The target is a BON domain-containing protein from Bacteriovorax.

Target sequence: MSERNIVIRSNEQVRKEIYKAVGEESGIDVHVHDGIVRLTGVVDTEESLDFIESTIRELPGVDDVENELTVKIVQ

Starting antibody Fv, with heavy (HC) and light (LC) chains each numbered sequentially: VH: EVQLLESGGGLVQPGGSLRLSCAASGITLSSHYNLYWVRQAPGKGLEWIGSIINGAGIRTYYADSAKGRFTISRDNSKNTLYLQMNSLRAEDTAVYYCARDRPGSSRAMGLWGQGTLVTVSS VL: DIQMTQSPSSLSASVGDRVTITCQASESVNSHYLAWYQQKPGKAPKLLIYRTSSLQSGVPSRFSGSGSGTDFTLTISSLQPEDFATYYCQQYTFNKKRWITFGGGTKVEIK

Here is the predicted structure of the unmutated complex.
Amino acid sequence: MSERNIVIRSNEQVRKEIYKAVGEESGIDVHVHDGIVRLTGVVDTEESLDFIESTIRELPGVDDVENELTVKIVQ
Amino acid sequence: EVQLLESGGGLVQPGGSLRLSCAASGITLSSHYNLYWVRQAPGKGLEWIGSIINGAGIRTYYADSAKGRFTISRDNSKNTLYLQMNSLRAEDTAVYYCARDRPGSSRAMGLWGQGTLVTVSS
Amino acid sequence: DIQMTQSPSSLSASVGDRVTITCQASESVNSHYLAWYQQKPGKAPKLLIYRTSSLQSGVPSRFSGSGSGTDFTLTISSLQPEDFATYYCQQYTFNKKRWITFGGGTKVEIK
């Protein structure tokens, strides 16, 4: 017998899935509240910044992304 | 090749209703991009009307000028965004654009349709 | 609500001139969400700059953006004939209502 279940993902569950997708050693801070994901931290390139956002937007439990990542300044 | 195309504009009397469509081609309207309605009265600037955030859940947000009168929706099977406008007033006369986020850059509208003119007049 | 005030509302300039357009917010805005658009008569707006200073693909390098807090600037280093248009800034500030606002526009005309 198949039952339809409503899967409610906690903020922490979504946050964990994000780190799985983008890597826990990325140097990115992830805050999740009610399906809204805020990203802070420093990445190496504009391409990485764009890719990280697009990857996260595809994840279950993510409604929107507030991308506040910055690109590393090479000294 | 990738295009947004608005349609459904025209002449309508005050108090009337009109439904605008924004059809996508060359892309699928997906849960990965936020979508917007922006209008421009003749000779005037740009005014944000509302947004649809279409991730895991669907959320819509409206400017004060649109609240209670306008409704944004989408039909994924038709690859189309809609703007239902009710209780129209003369000040709603404008070209109405749909727009989509630039991939990877939230809130920067990287893709725009050509616009459709709505005229509200007796 | 955040108001965006553009200055000047219009200007006349010659080809080759350096053009500076400013946008002032009524309160501090997040520069990650500050964008600039170009619009020619009868056409839809076109994105020029996102995240205050990042140049959209296909936009000439004579365009640049800068600023933070309440004050933002679009600069055209050497004005070209195709740059005569109206320019708009845009902000987004997360709040209870997720506000997007545009500046009033700056029309750049041939002198």
């Amino acid at each position: 017998m198949s039952e339809r279940n409503i899967v409610i993902r906690s903020n922490e569950q979504v946050r964990k899935e994000i780190y799985k997708a983008v890597g826990e050693e990325s140097g990115i801070d992830v805050h999740v509240h009610d399906g809204i994901v805020r990203l802070t931290g420093v990445v190496d390139t504009e391409e990485s910044l764009d890719f990280i956002e697009s990857t996260i937007r595809e994840l279950p439990g993510v409604d929107d992304v507030e991308n506040e990542l910055t690109v590393k300044i090479v000294q | 090749e990738v295009q947004l195309l608005e349609s459904g504009g025209g002449l309508v009397q005050p108090g009337g209703s009109l439904r605008l469509s924004c059809a996508a081609s060359g892309i699928t309207l997906s849960s990965h991009y936020n979508l917007y309605w922006v209008r421009q009265a003749p000779g005037k600037g740009l005014e944000w009307i509302g947004s649809i955030i279409n991730g895991a859940g669907i959320r819509t947000y409206y400017a004060d000028s649109a609240k209670g009168r306008f409704t944004i929706s989408r039909d994924n099977s038709k690859n189309t965004l809609y703007l239902q406008m009710n209780s129209l007033r003369a000040e709603d006369t404008a070209v109405y654009y749909c727009a989509r986020d630039r991939p990877g850059s939230s809130r920067a509208m990287g893709l725009w349709g050509q616009g459709t003119l709505v005229t509200v007049s007796s | 609500d955040i108001q965006m005030t553009q200055s000047p509302s219009s200007l006349s300039a010659s080809v080759g001139d350096r053009v500076t357009i400013t946008c002032q917010a009524s309160e501090s805005v997040n520069s990650h969400y500050l964008a600039w658009y170009q619009q020619k008569p009868g056409k839809a707006p076109k994105l020029l700059i996102y995240r205050t200073s990042s140049l959209q693909s296909g936009v000439p390098s004579r365009f640049s953006g800068s600023g933070s807090g309440t004050d933002f600037t679009l600069t055209i280093s050497s004005l070209q004939p195709e740059d005569f248009a109206t320019y708009y800034c845009q902000q987004y500030t997360f709040n209870k209502k997720r506000w997007i606002t545009f500046g009033g526009g700056t029309k750049v005309e041939i002198k």

All structures and binding effects here are computed predictions, not measurements.

Round 1. The mutant with HC H32G, HC R107S, LC R51W and LC F94I should bind far less avidly in the model than the starting design, which remains the current lead. HC R107 formed a salt bridge with target D64, and LC R51 with target E46 and D50. No reliable pose emerges, but removing two arginines from an acidic interface is a plausible cause.

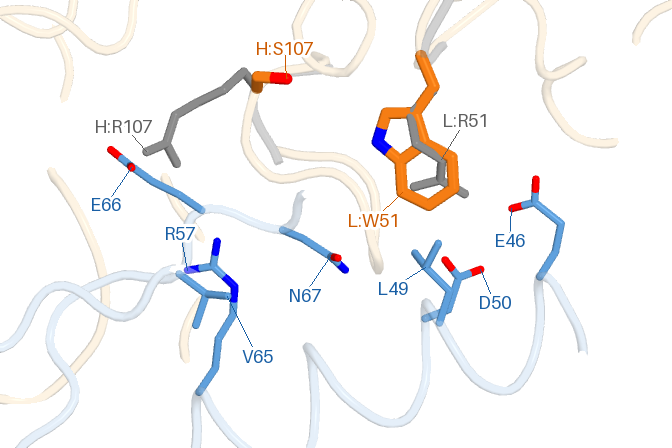
LC R51W and HC R107S overlaid on the earlier pose near target E46, D50 and R57, with old side chains gray, new ones orange and target residues blue. Only one of the repeated predictions is pictured each time, with dashes for its possible hydrogen bonds; the text counts only contacts that most of the models share.

Round 2. HC S105D with LC N30G, Y33Q and S54K yields a binder predicted to grip about as firmly as the current lead, which is kept. LC Q33 loses the tyrosine's packing on target E66 and its hydrogen bond to the N67 backbone. A new salt bridge from LC R98 to target E66 may compensate.

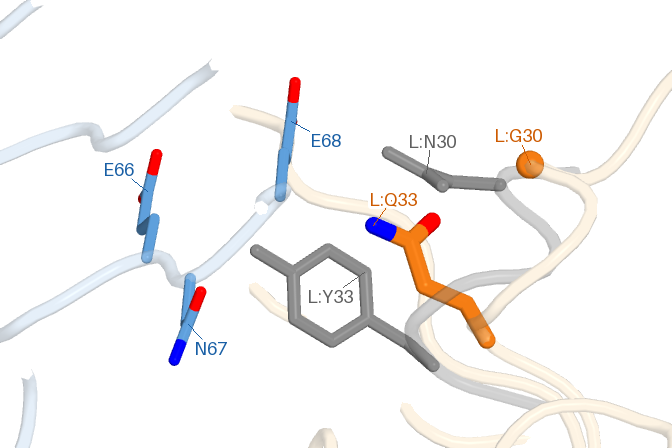
LC Y33Q and N30G beside target E66, N67 and E68.

Round 3. HC R59F with LC R98G probably makes little difference to predicted binding, and neither is kept. Salt bridges to target D34, D63 and D64 disappear, though the phenylalanine still rests against D63. The binder shifts, and new contacts from HC H32 to target D50, S54 and R57 may offset the loss.

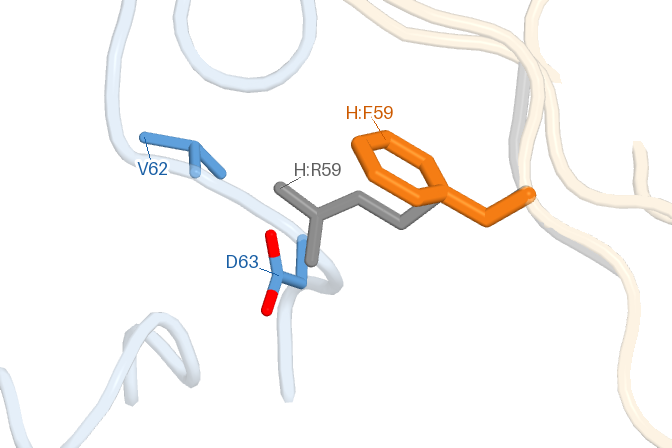
HC R59F near target V62 and D63, with the old binder overlaid on the new pose.

Round 4. By the model's reckoning, the variant with HC G55N, R59K and P103F plus LC R51P is a weaker binder than the current lead. Proline gives up the hold of LC R51 on target E46, L49 and D50. In a shifted pose, HC A56 also loses its backbone hydrogen bond to target V62. HC F103 meets target D50, apparently without making up the difference.

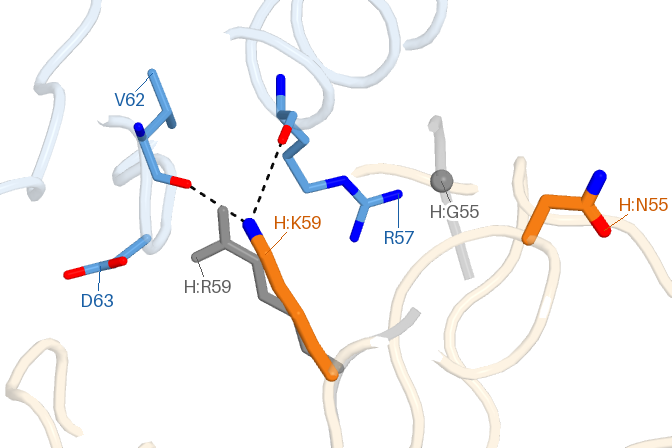
HC R59K and G55N near target R57, V62 and D63, with the old binder overlaid on the new pose.

Round 5. Computationally, the binder carrying HC I53Y and LC Y33A binds unfavorably compared with the current lead. The isoleucine lay against target D64, where tyrosine may be too bulky, while alanine removes the ring that covered target E66. The new pose is too uncertain to check either idea.

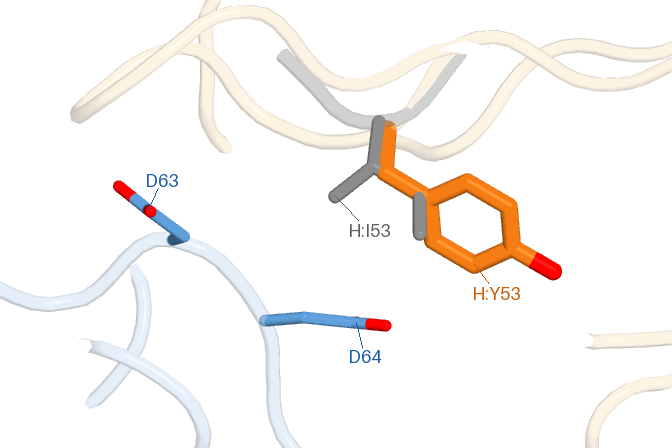
HC I53Y overlaid on the earlier pose near target D63 and D64.

Round 6. The mutant with HC G57S, HC G104M, LC Y33H and LC F94L is expected to bind far less avidly than the current lead. Both LC residues that packed against target E66 change. HC G104 sat just off target L49, D50 and E53, perhaps leaving little room for methionine, though no dependable structure confirms this.

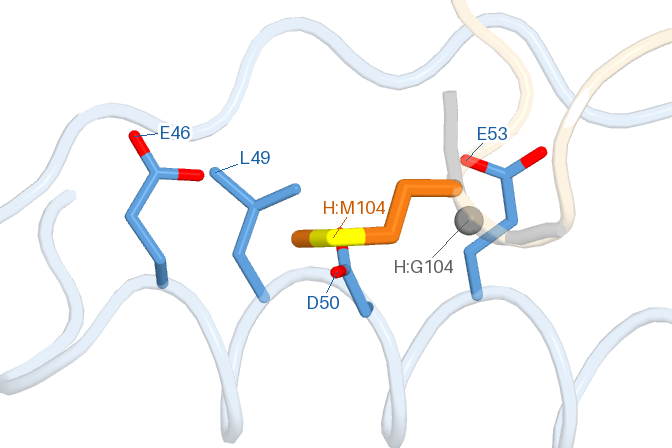
HC G104M overlaid on the earlier pose near target L49, D50 and E53.

Round 7. Combining HC I53Y and G55Y with LC Y33K and F94Y yields a binder predicted to grip far less firmly than the current lead. Two large rings enter the HC loop facing target V62 to D64, and both LC contacts with target E66 are mutated. Crowding is possible, but the binder cannot be placed with confidence.

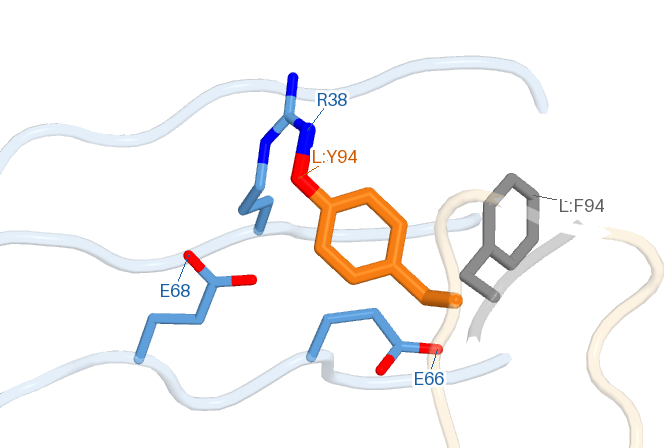
LC F94Y beside target R38, E66 and E68.

Round 8. HC R107I with LC Y33L probably impairs binding severely, according to the prediction. These hydrocarbon side chains can supply neither the salt bridge to target D64 nor the hydrogen bond to the target N67 backbone. The pose is unresolved, but round 2 tolerated losing that hydrogen bond, which casts suspicion on the missing arginine.

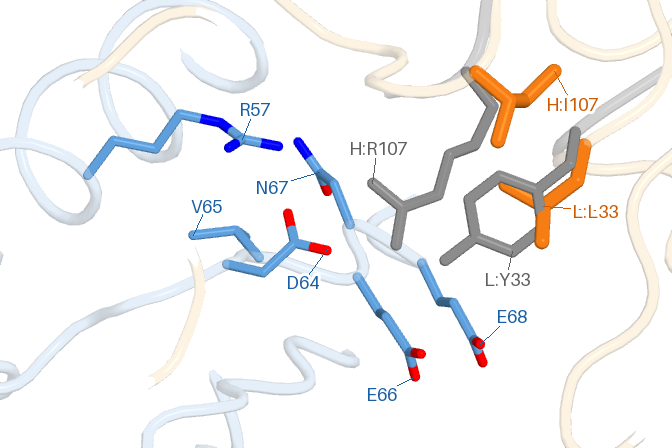
LC Y33L and HC R107I overlaid on the earlier pose near target R57, D64, E66 and N67.

Round 9. By the model's reckoning, the HC R59Y and S105I variant is a much weaker binder than the current lead. HC R59 paired with target D34 and D63, while HC S105 only grazed target D50 and E53. Phenylalanine at HC 59 was tolerated in round 3, so lost charge alone seems insufficient. With no trustworthy pose, the drop stays unexplained.

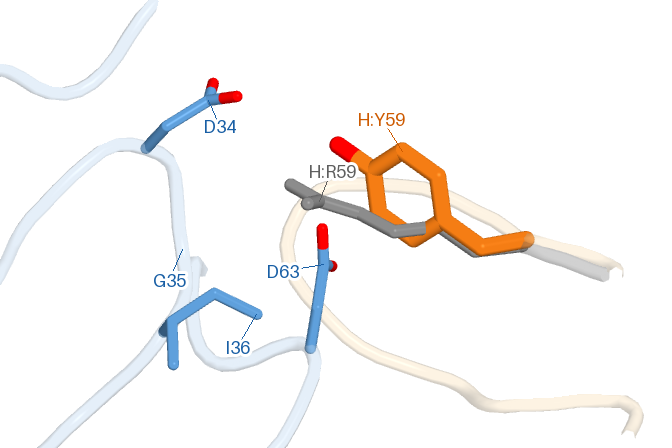
HC R59Y overlaid on the earlier pose near target D34, I36 and D63.

Round 10. Computationally, the binder carrying HC S30N, N34D and I53T plus LC F94M binds less well than the current lead. HC D34 gains a salt bridge to target R57, and LC M94 lies along target D64 to E66. However, the binder moves, HC T53 leaves target D64, and hydrogen bonds from HC G57 and R59 break. These losses may outweigh the gains.

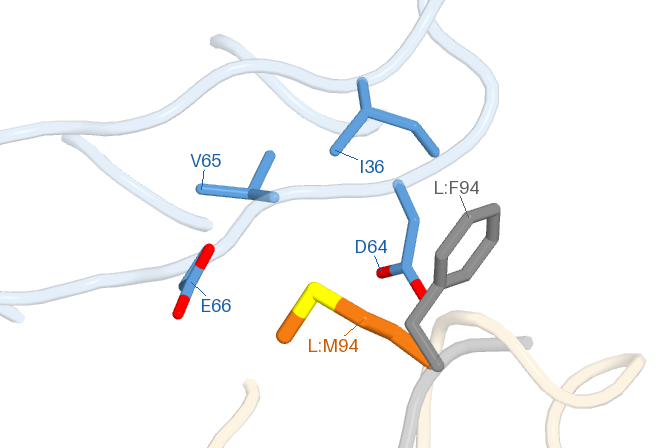
LC F94M near target I36 and D64 to E66, with the old binder overlaid on the new pose.

Round 11. The mutant with HC G57R, HC S105A, LC Y33W and LC W99R is expected to bind more avidly than the current lead, and replaces it. HC R57 keeps the backbone hydrogen bond to target D63 and adds packing and a salt bridge there. The broad ring of LC W33 covers target E66, N67 and E68. The other two new residues make no lasting target contact, so these seem the likelier contributors, though neither is tested alone.

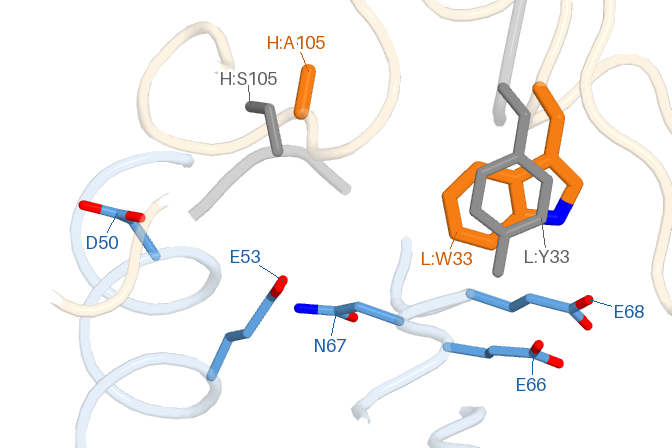
LC Y33W and HC S105A with target D50, E53 and E66 to E68.

Round 12. HC R107L with LC H32I, Y50F and Y92N yields a binder predicted to grip far less firmly than the current lead. The arginine that paired with target D64 is removed, as are the LC Y50 hydroxyl that bonded to target E46 and the LC H32 ring against target N67 and E68. Lost polar contacts may be responsible, although the pose is uncertain.

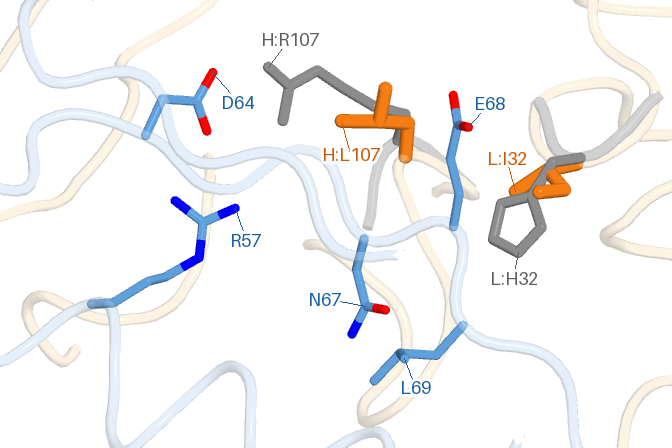
LC H32I and HC R107L overlaid on the earlier pose near target R57, D64, N67 and E68.

Round 13. HC H32G with HC I53T probably leaves modelled binding about unchanged, so the current lead stands. Glycine loses the histidine's contacts with target D50 and S54 but makes a backbone hydrogen bond to target R57. Threonine, branched like isoleucine, still touches target D64. New hydrogen bonds from HC N34 may help balance losses on the LC side.

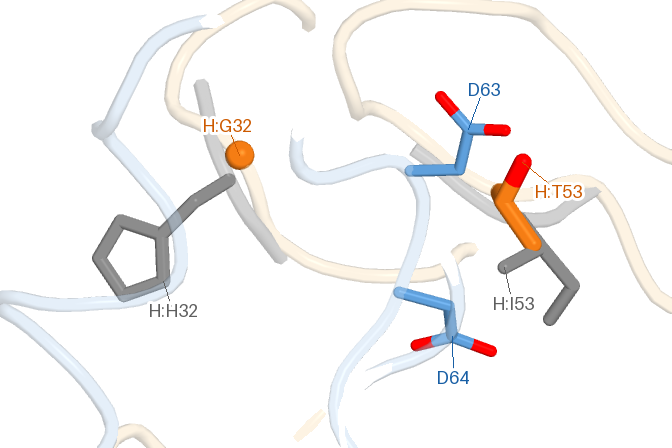
HC H32G and I53T with target D63 and D64, the old binder overlaid on the new pose.

Round 14. By the model's reckoning, the variant with HC N34S plus LC N30I, F94L and R98G is a far weaker binder than the current lead. The three LC residues supplied, respectively, a hydrogen bond to target E68, packing on E66 and a salt bridge to D64. No reliable pose emerges. Earlier rounds tolerated replacing LC N30 or R98, so the lost ring or the accumulated losses may be to blame.

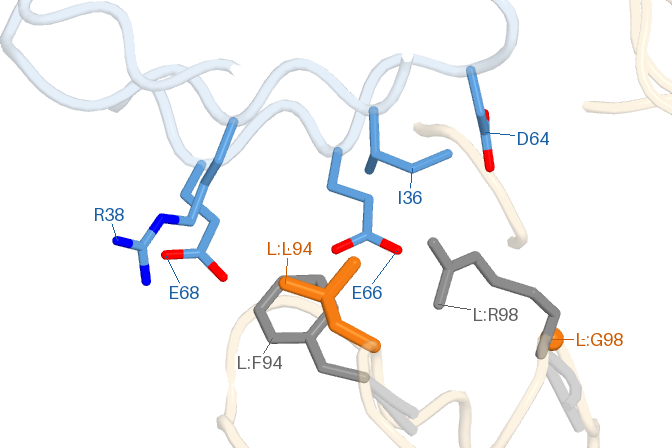
LC F94L and R98G overlaid on the earlier pose near target I36, D64 and E66.

Round 15. Computationally, the binder carrying LC W33Y and K97Y binds favorably compared with the current lead, and both mutations are carried forward. The restored LC Y33 hydrogen-bonds to the backbone of target V65 and N67. Nearby, LC N30 switches from target E68 to the N67 backbone, and LC H32 reaches target L49. This rearrangement may explain the gain. LC Y97 makes no persistent contact, but could act indirectly.

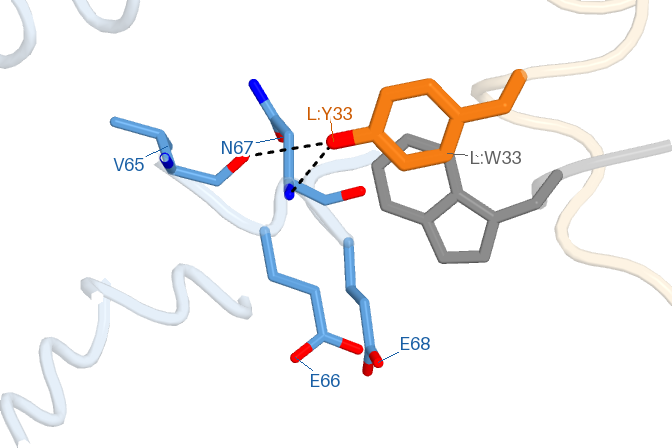
LC W33Y beside target V65 to E68.

Round 16. The mutant with HC R57N, R59K and R102G plus LC H32F should bind far less avidly in the model than the current lead. The three arginines' salt bridges to target D34, D63 and D50 vanish, and lysine retains only packing on D63. The binder shifts, putting LC F32 against target E68 and T70 and breaking the backbone bond between HC A56 and target V62. Lost charge pairing is the likeliest cause.

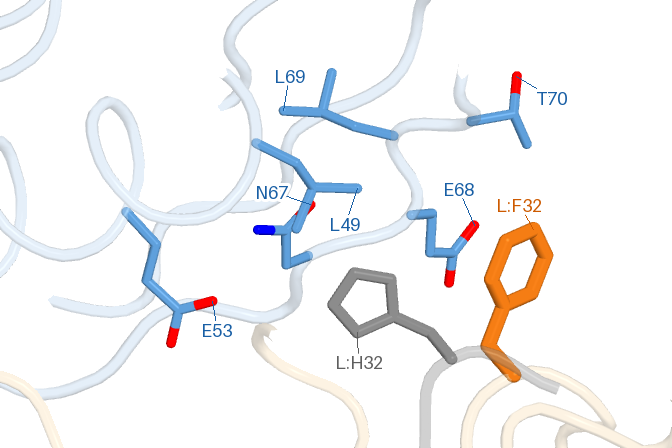
LC H32F near target L49, N67, E68 and T70.

The best design comes from round 15 and is predicted to bind far better than the start. It carries HC G57R, HC S105A, LC K97Y and LC W99R.

Final sequence: VH: EVQLLESGGGLVQPGGSLRLSCAASGITLSSHYNLYWVRQAPGKGLEWIGSIINGARIRTYYADSAKGRFTISRDNSKNTLYLQMNSLRAEDTAVYYCARDRPGASRAMGLWGQGTLVTVSS VL: DIQMTQSPSSLSASVGDRVTITCQASESVNSHYLAWYQQKPGKAPKLLIYRTSSLQSGVPSRFSGSGSGTDFTLTISSLQPEDFATYYCQQYTFNKYRRITFGGGTKVEIK

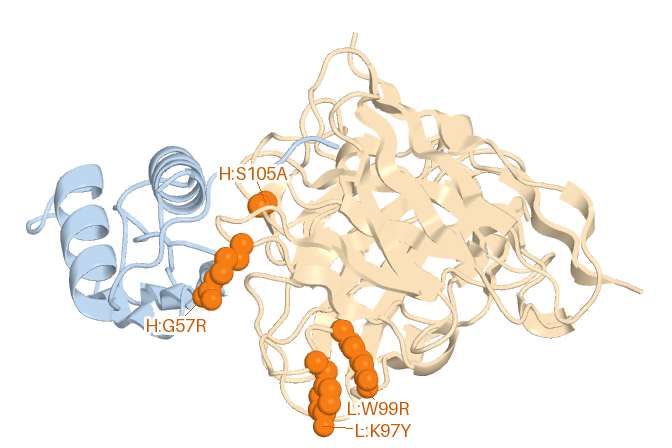
The final complex, with the target pale blue, the binder pale orange and side chains that differ from the start as orange spheres.

The predictions favor a binder that meets this target's acidic surface with arginines. HC R57 and R59 pair with target D34 and D63, HC R107 and LC R98 with target D64, HC R102 with target D50, and LC R51 with target E46 and D50. Every variant lacking HC R107 or LC R51 fares worse, even though HC R107 lies near the like charge of target R57. HC R59 and LC R98 appear more replaceable in at least one pose.

Along the target's G61 to N67 stretch, the predictions favor backbone hydrogen bonds and close packing: a small HC A56 against the backbone, a branched side chain at HC 53, tyrosine or perhaps tryptophan at LC 33, and phenylalanine at LC 94. They discourage tyrosine at HC 53, replacing LC F94, and gaining a local contact at the cost of dislodging the HC 53 to 59 loop. Because every round combines mutations, these preferences for single positions remain inferences.